User: The target is the GTP-binding protein EngB from Pseudomonadota: MQVDYRLQDIEHTIKDRGLLYPIDVLVVGATGTGKSSTINALMNSNVAKVGEGVEPETQMISSHSLHKYLRFHDSAGLGDGLEADKRHSKAIIEKLCQPCTVNEQQYGFIDLVLVILDGGSRDLGTAMQLLEHVVMKNISADRVVVAINQADVAMKGRHWQHQLKQPDLQLAQFLDQKAHSVQQRLRDSAGKTVALPICYSAYHGYHLELLMDALVNQFPHQRRALPRK
The starting design is a 78-residue minibinder: SEERRPLRRFFQTVQRILVRRGLEEILRLFRRFRRSGSSRYLRRVLRLLRRRGGRNRYYIHRIEQLLRLLIVALERRR

Co-folded model of the target and the binder:
């Protein structure tokens, strides 16, 4: 994806709505969902550490500016095990509660959350629990975008058109069903509705522009109120 | 009233977006496709969508992706 994709539209939206910039997007996902690969693909560079299956280095959140209007915050992969999950969840909550001060006024620092689910996994449990119990408890649903990575392997690699780098109709229908299932599950468990998840592939560059369009479409209409405890 | 069941969700998605975004000319063409089954109306919908942008870009992009899949599927058929 080109770094300047929709730059003028992003600038106009921010200025028209009086938003703080850059728009700060917290990227959340379990290990193996391709969170860092997604950030690299959106930024068209290797700025985020790519370590599929690697132990998380830290629970530190790193920041990567796309341009002056959009910044991504990478919550390092959770790793395996309950204790790593607790540290990662705590770091996400702290980031979602972080204030910023502009002209003696305080606002919430994070504007949007991008939650990345693994389309190749049969079980969305860990990632869905993070979405349901951590993200949705700490930011309004209208500031949450859910996306499903690894669309190419969602049917074990079948029905992906390798030369065209896109699904055939059968895979597209399977992905649509999976996206609706995630949306319905969140409605059932948390009483919240998010936009239909975008299914994409960071590896193949499939639907990266659509993912960016989903983020821009979810830009808030007002600055984030200071989070309460 | 013959919609293909495997494609029903995609048709419902396209129609819902067109209604919610007030894209009336395009909605009329999409309804003509649904009645006739002819992919030529989907191609006309695609051409009209390319002329629209701005704040509707996300929704237009979603429809374009669905329509390209549908056109290929319908034209590869017997």
């Amino acid at each position: 994806m080109q770094v300047d994709y929709r730059l003028q539209d992003i600038e106009h939206t921010i200025k028209d709505r009086g938003l703080l910039y850059p728009i700060d997007v917290l990227v959340v996902g379990a290990t193996g969902t391709g969170k860092s690969s997604t950030i690299n693909a959106l930024m068209n560079s290797n700025v985020a550490k790519v370590g599929e299956g690697v132990e998380p280095e830290t629970q530190m959140i790193s920041s990567h500016s796309l341009h002056k209007y959009l910044r991504f915050h990478d919550s390092a992969g959770l790793g395996d095990g309950l204790e790593a999950d607790k540290r990662h969840s705590k770091a996400i909550i702290e980031k979602l509660c972080q204030p910023c001060t502009v002209n003696e006024q305080q606002y919430g620092f994070i504007d949007l959350v991008l939650v990345i689910l693994d389309g190749g996994s049969r079980d969305l449990g860990t990632a869905m629990q993070l979405l349901e119990h951590v993200v949705m408890k700490n930011i309004s649903a209208d500031r949450v975008v859910v996306a499903i990575n690894q669309a190419d392997v969602a049917m074990k690699g079948r029905h992906w058109q390798h030369q065209l780098k896109q699904p055939d109709l059968q895979l597209a229908q399977f992905l649509d069903q999976k996206a609706h299932s995630v949306q319905q599950r969140l409605r059932d468990s948390a009483g919240k509705t998010v936009a239909l998840p975008i299914c994409y592939s960071a590896y193949h560059g499939y639907h990266l522009e659509l993912l960016m369009d989903a983020l821009v479409n979810q830009f808030p209409h007002q600055r984030r109120a200071l989070p309460r405890k | 009233s013959e919609e293909r069941r495997p494609l029903r969700r995609f048709f419902q998605t396209v129609q819902r977006i067109l209604v919610r975004r007030g894209l009336e000319e395009i909605l009329r063409l999409f309804r003509r496709f649904r009645r006739s089954g002819s992919s030529r109306y989907l191609r006309r919908v695609l051409r009209l969508l390319r002329r629209r942008g701005g704040r509707n870009r996300y929704y237009i992009h979603r429809i374009e992706q669905l329509l390209r899949l549908l056109i290929v599927a319908l034209e590869r058929r017997r």
How does it sit?

Reply: Binder helix 1 lies along the target helix running from L169 to H180. Binder helix 4 reaches from target L169 across to H207, E209, D213 and N217. Every structure and binding effect here is a computational prediction, not a measurement.

User: Binder G54 grazes target R6, and binder A73 rests on target L169. Is G54D+A73E predicted to be the better binder?

Reply: No, it is predicted to be far worse, with no reliable placement. A charge beside leucine may be costly, as may losing a flexible loop glycine.

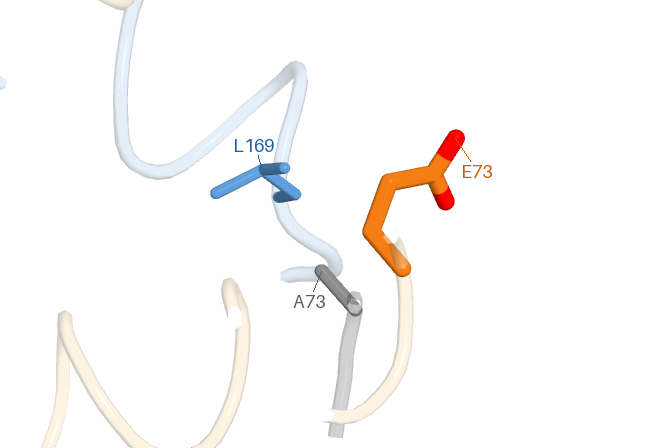
A73E beside target L169, with the old side chain gray, the new one orange and target residues blue. The close-ups each come from a single predicted structure, whose polar contacts are dashed; the description keeps to bonds found in a majority of the models.

User: Binder R57 touches target R6 and pairs with D213, while binder Y59 hydrogen-bonds to target N217. True or false: R57K+Y59E weakens binding.

Reply: True, predicted binding is weaker. Neither new side chain holds a steady contact, and gains farther along helix 4, such as binder L70 on target L169, apparently cannot compensate.

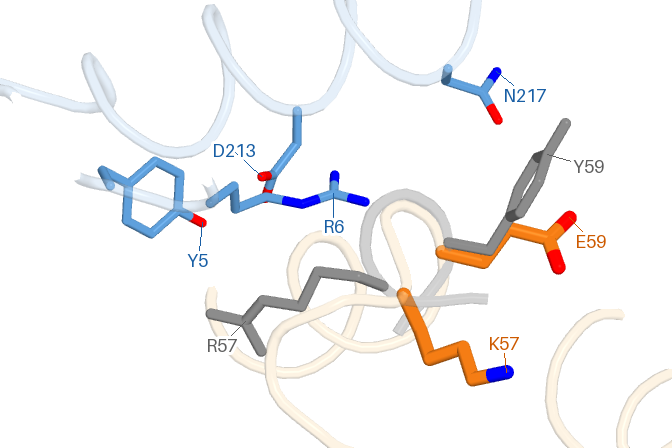
R57K+Y59E with target Y5, R6, D213 and N217.

User: Binder L7 and A73 touch target L169, binder R9 pairs with target D176, and binder Y58 lies against target I198, L210, D213, A214 and N217. Is L7N+R9N+Y58L+A73I worse than the start?

Reply: Yes, far worse in the prediction, with no dependable pose. Leucine probably covers less than the tyrosine ring, and the asparagines give up a greasy contact and a salt bridge, so no single swap can be blamed.

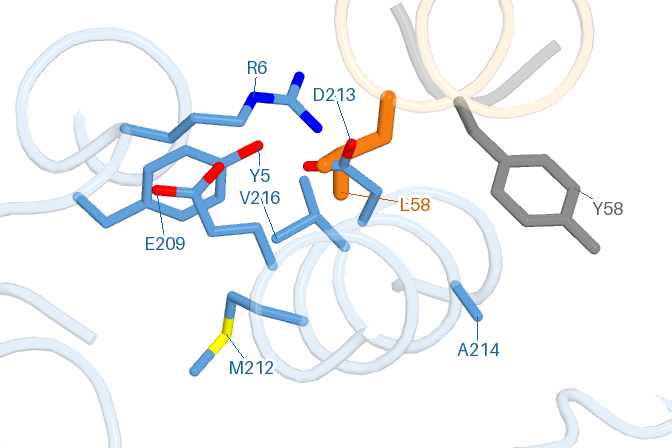
Y58L overlaid near target E209, D213 and A214.

User: Binder H61 touches target E209 and L210 and hydrogen-bonds to D213. Would L7I+H61R, which also alters the leucine on target L169, hurt binding?

Reply: Yes, it is predicted to hurt badly, leaving the pose uncertain. Both swaps look chemically reasonable, and the contacts don't explain the drop.

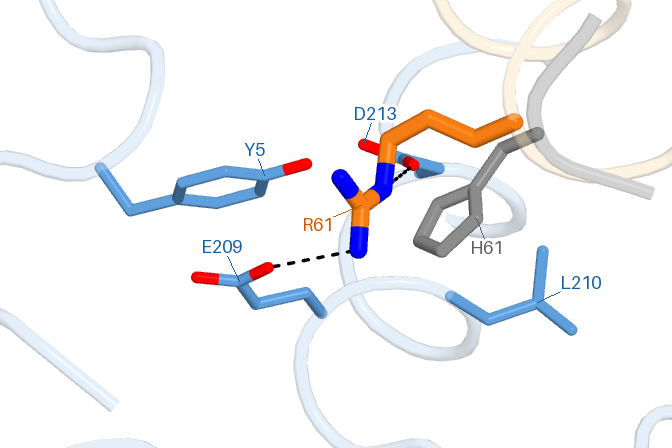
H61R with target Y5, E209, L210 and D213.

User: Binder R62 brushes target L196 and L210, while binder L7, R57 and Y59 meet target L169, D213 and N217 respectively. Does L7Y+R57K+Y59N+R62H hold the target more firmly?

Reply: No, far less firmly by prediction, and it finds no convincing position. Changing 57 and 59 together again goes poorly, though a bulky ring at 7 could also interfere.

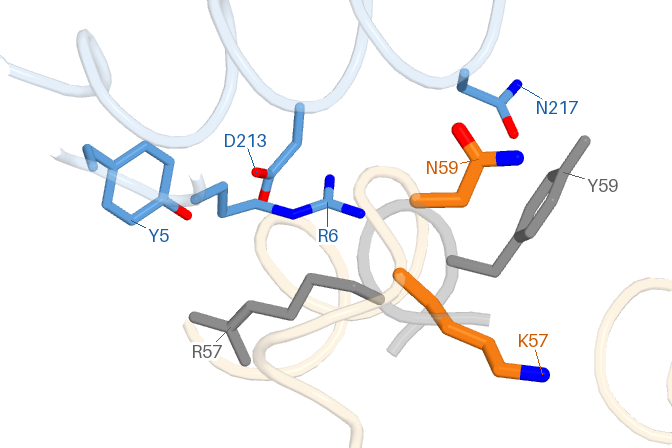
R57K+Y59N overlaid near target R6, D213 and N217.

User: Binder Y58 and Y59 both touch target N217, with Y58 also reaching I198 and A214. Is Y58V+Y59M predicted to bind better?

Reply: No, it is predicted to bind much worse, with no trustworthy pose. Valine is probably too short for that patch, and methionine lacks the hydroxyl for hydrogen bonding.

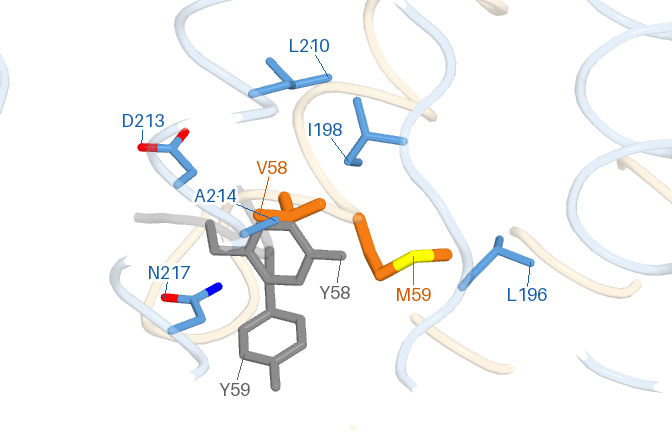
Y58V+Y59M with target I198, L210, A214 and N217.

User: Binder F10 covers target L169, A172, Q173 and D176, and binder R76 skims target Q161. Binder Y58 and A73 still meet target I198 and L169. True or false: F10Q+Y58F+A73G+R76Q weakens binding.

Reply: True, it is computed to be far weaker, and its placement is unresolved. Two swaps remove nonpolar surface from target L169, so the missing tyrosine hydroxyl need not be the cause.

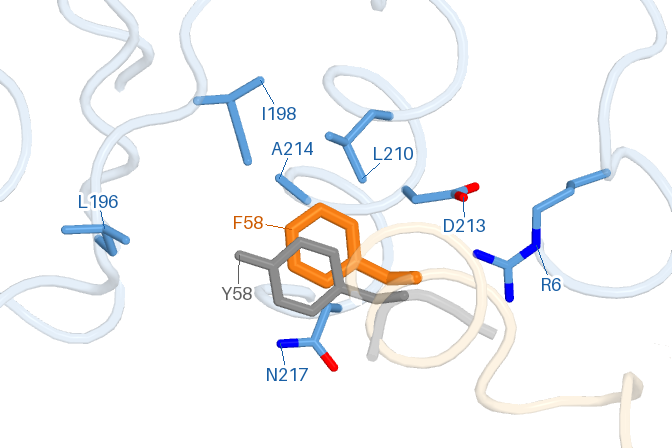
Y58F overlaid near target I198, L210, D213 and N217.

User: Binder R9 pairs with target D176 and touches H180, and binder H61 hydrogen-bonds to target D213. Is R9Y+H61R worse than the start?

Reply: No, it is predicted to be far better and becomes the current lead. Binder Y9 lies against target Q173, D176 and Q177, hydrogen-bonding to D176. Binder R61 forms salt bridges with target E209 and D213, while binder R57 lets go of D213.

Arginine plausibly suits that acidic pair. Since H61R fares badly alongside L7I, either the isoleucine is harmful or the arginine needs Y9.

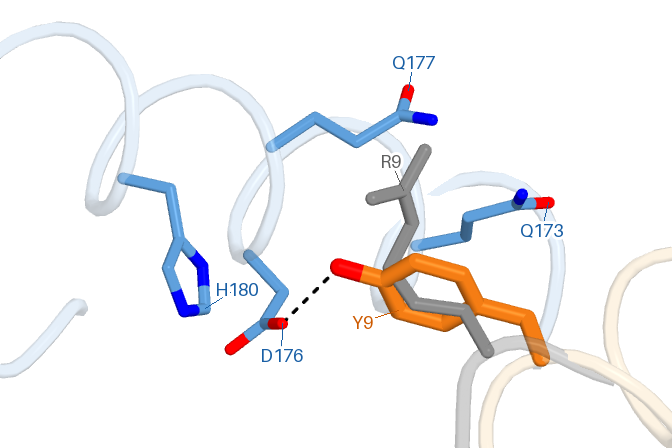
R9Y overlaid near target Q173, D176, Q177 and H180.

User: In the current lead, binder S39 has no lasting target contact and binder L69 touches target Q166. Would S39I+L69V hurt?

Reply: No, likely no real effect on predicted binding, so neither swap is kept. Binder I39 stays off the target and V69 settles against target L169, probably trading one modest contact for another.

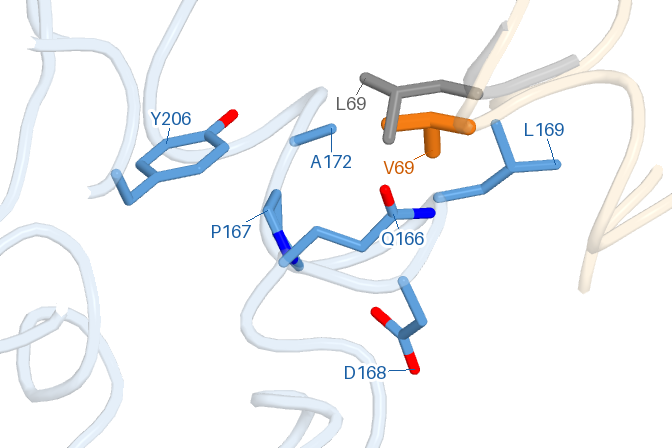
L69V with target Q166, P167, L169 and A172.

User: Binder F10 sits on target L169 and A172, and binder R61 bridges target E209 and D213. Does F10W+R61F grip more firmly than the current lead?

Reply: No, the modelled grip is far looser, with no settled pose. Phenylalanine cannot form those salt bridges, and tryptophan may be too large at 10.

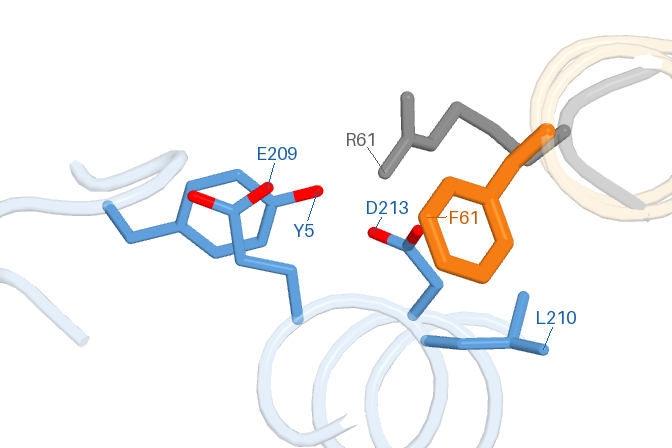
R61F overlaid near target E209, L210 and D213.

User: Binder Y9 hydrogen-bonds to target D176, and binder R76 to target Q161. Is Y9K+R76L predicted to be the better binder?

Reply: No, it is predicted to be far worse and cannot be placed reliably. Lysine could pair with target D176, but it may be a poor substitute for the ring's broad contact, and leucine forfeits the bond to Q161.

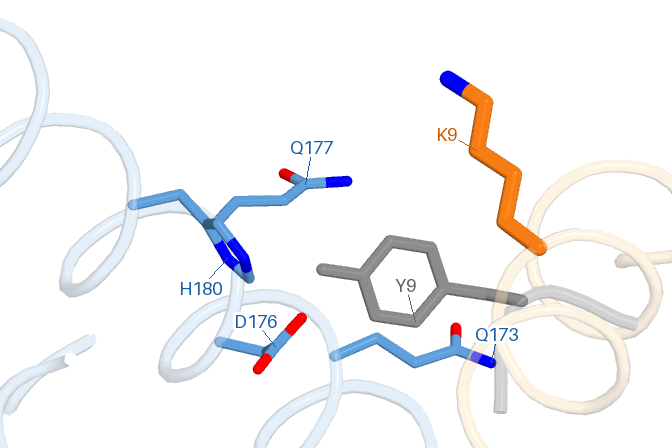
Y9K with target Q173, D176, Q177 and H180.

User: Binder E2 grazes target Q170, and binder R57 now pairs with target D9. Binder L69 and R76 meet target Q166 and Q161. True or false: E2R+R57L+L69E+R76L weakens binding.

Reply: True, predicted binding falls sharply and no clear pose emerges. The mutant removes a salt bridge and a hydrogen bond and puts a charge near a largely nonpolar patch, any of which could matter.

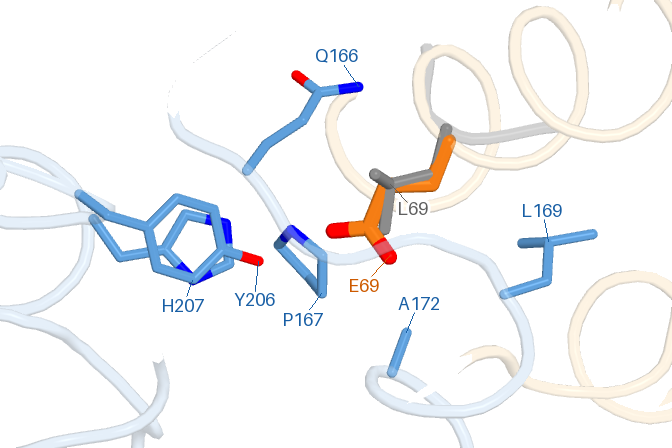
L69E overlaid near target Q166, P167, L169 and A172.

User: Binder P6 touches target L169 and Q170. Binder Y58 rests on target I198, binder R61 pairs with target E209 and D213, and binder R62 brushes target L210. Is P6D+Y58F+R61Y+R62V worse than the current lead?

Reply: Yes, it is computed to be much worse, without a credible pose. An aromatic at 61 again sacrifices the salt bridges, and aspartate probably suits target L169 poorly.

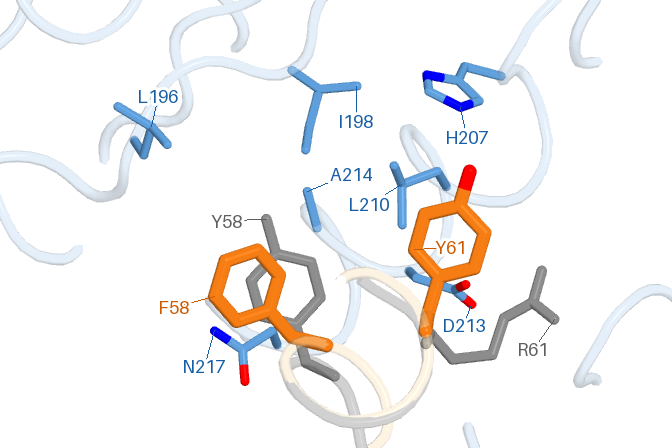
Y58F+R61Y overlaid near target I198, L210, D213 and N217.

User: Binder P6 lies against target L169 and Q170, while binder T13 makes no steady contact. Would P6L+T13K hurt?

Reply: No, it is predicted to help, and this mutant becomes the current lead. Binder L6 keeps those contacts and adds target Q173. Binder K13 forms a salt bridge with target D176 and hydrogen-bonds to H180. Both longer side chains seem to extend helix 1's reach, though their contributions can't be separated.

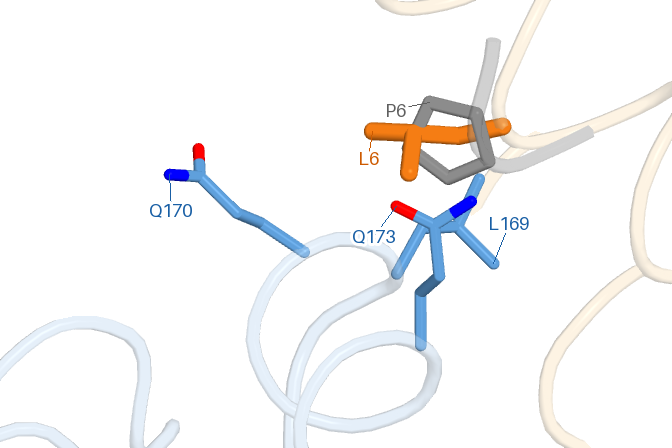
P6L with target L169, Q170 and Q173.

User: Binder Q65 touches target H207, while binder E25, G54 and L70 have no lasting contacts. Does E25D+G54P+Q65S+L70I hold the target more firmly?

Reply: Yes, more firmly in the prediction, so all four swaps join the current lead. Binder S65 hydrogen-bonds to target H207. Binder P54 touches target D9 and makes a backbone hydrogen bond with target R6. Binder I70 only grazes target L169, and binder D25 stays clear.

Binder R61 also gains a hydrogen bond to target Y5, while binder R57 loses target D9. Proline may steady the loop and serine may fit more snugly, but neither is tested alone.

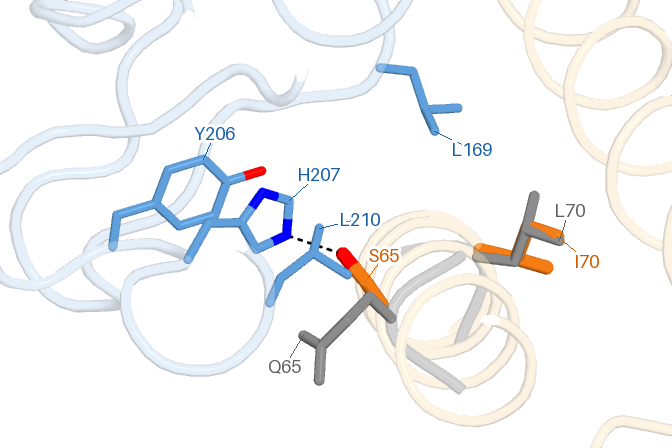
Q65S+L70I with target L169, Y206, H207 and L210.

User: Binder L6 and F10 cover target L169, binder K13 pairs with target D176, and binder R76 skims target Q161. Is L6H+F10P+K13Y+R76Y predicted to bind better?

Reply: No, it is predicted to be far worse, with no stable placement. Proline likely distorts helix 1 as well as removing a ring, and tyrosine cannot keep the salt bridge.

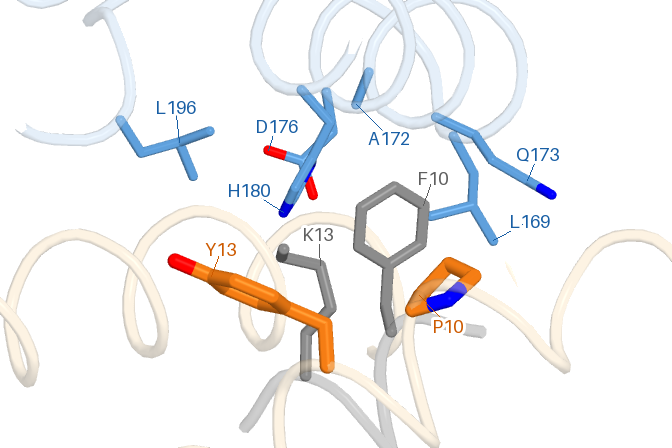
K13Y+F10P with target L169, A172, D176 and H180.

User: Which design comes out best, and what does this target want?

Reply: The best carries P6L+R9Y+T13K+E25D+G54P+H61R+Q65S+L70I and is predicted to bind far better than the start, with a confidently modelled interface: SEERRLLRYFFQKVQRILVRRGLEDILRLFRRFRRSGSSRYLRRVLRLLRRRGPRNRYYIRRIESLLRLIIVALERRR

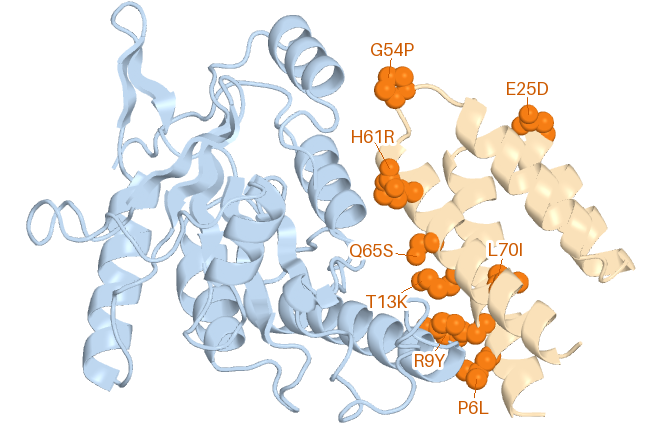
The final complex, with the target pale blue, the binder pale orange and side chains that differ from the start as orange spheres.

The predictions favor nonpolar cover around target L169 and A172, supplied by binder L6, L7, F10, L69 and A73, with valine apparently tolerated at 69. Target D176 suits tyrosine at binder position 9 and lysine at 13. Along helix 4, they favor tyrosine at 58 against target I198 and A214, arginine at 61 for target E209 and D213, and a small hydrogen-bonding residue at 65 for target H207. Proline fits the binder loop at 54.

They disfavor acidic side chains near target L169, aromatics at binder position 61, and replacing binder L7, F10, R57, Y58, Y59 or R76. Every mutant combines swaps, so these preferences are inferred from combinations.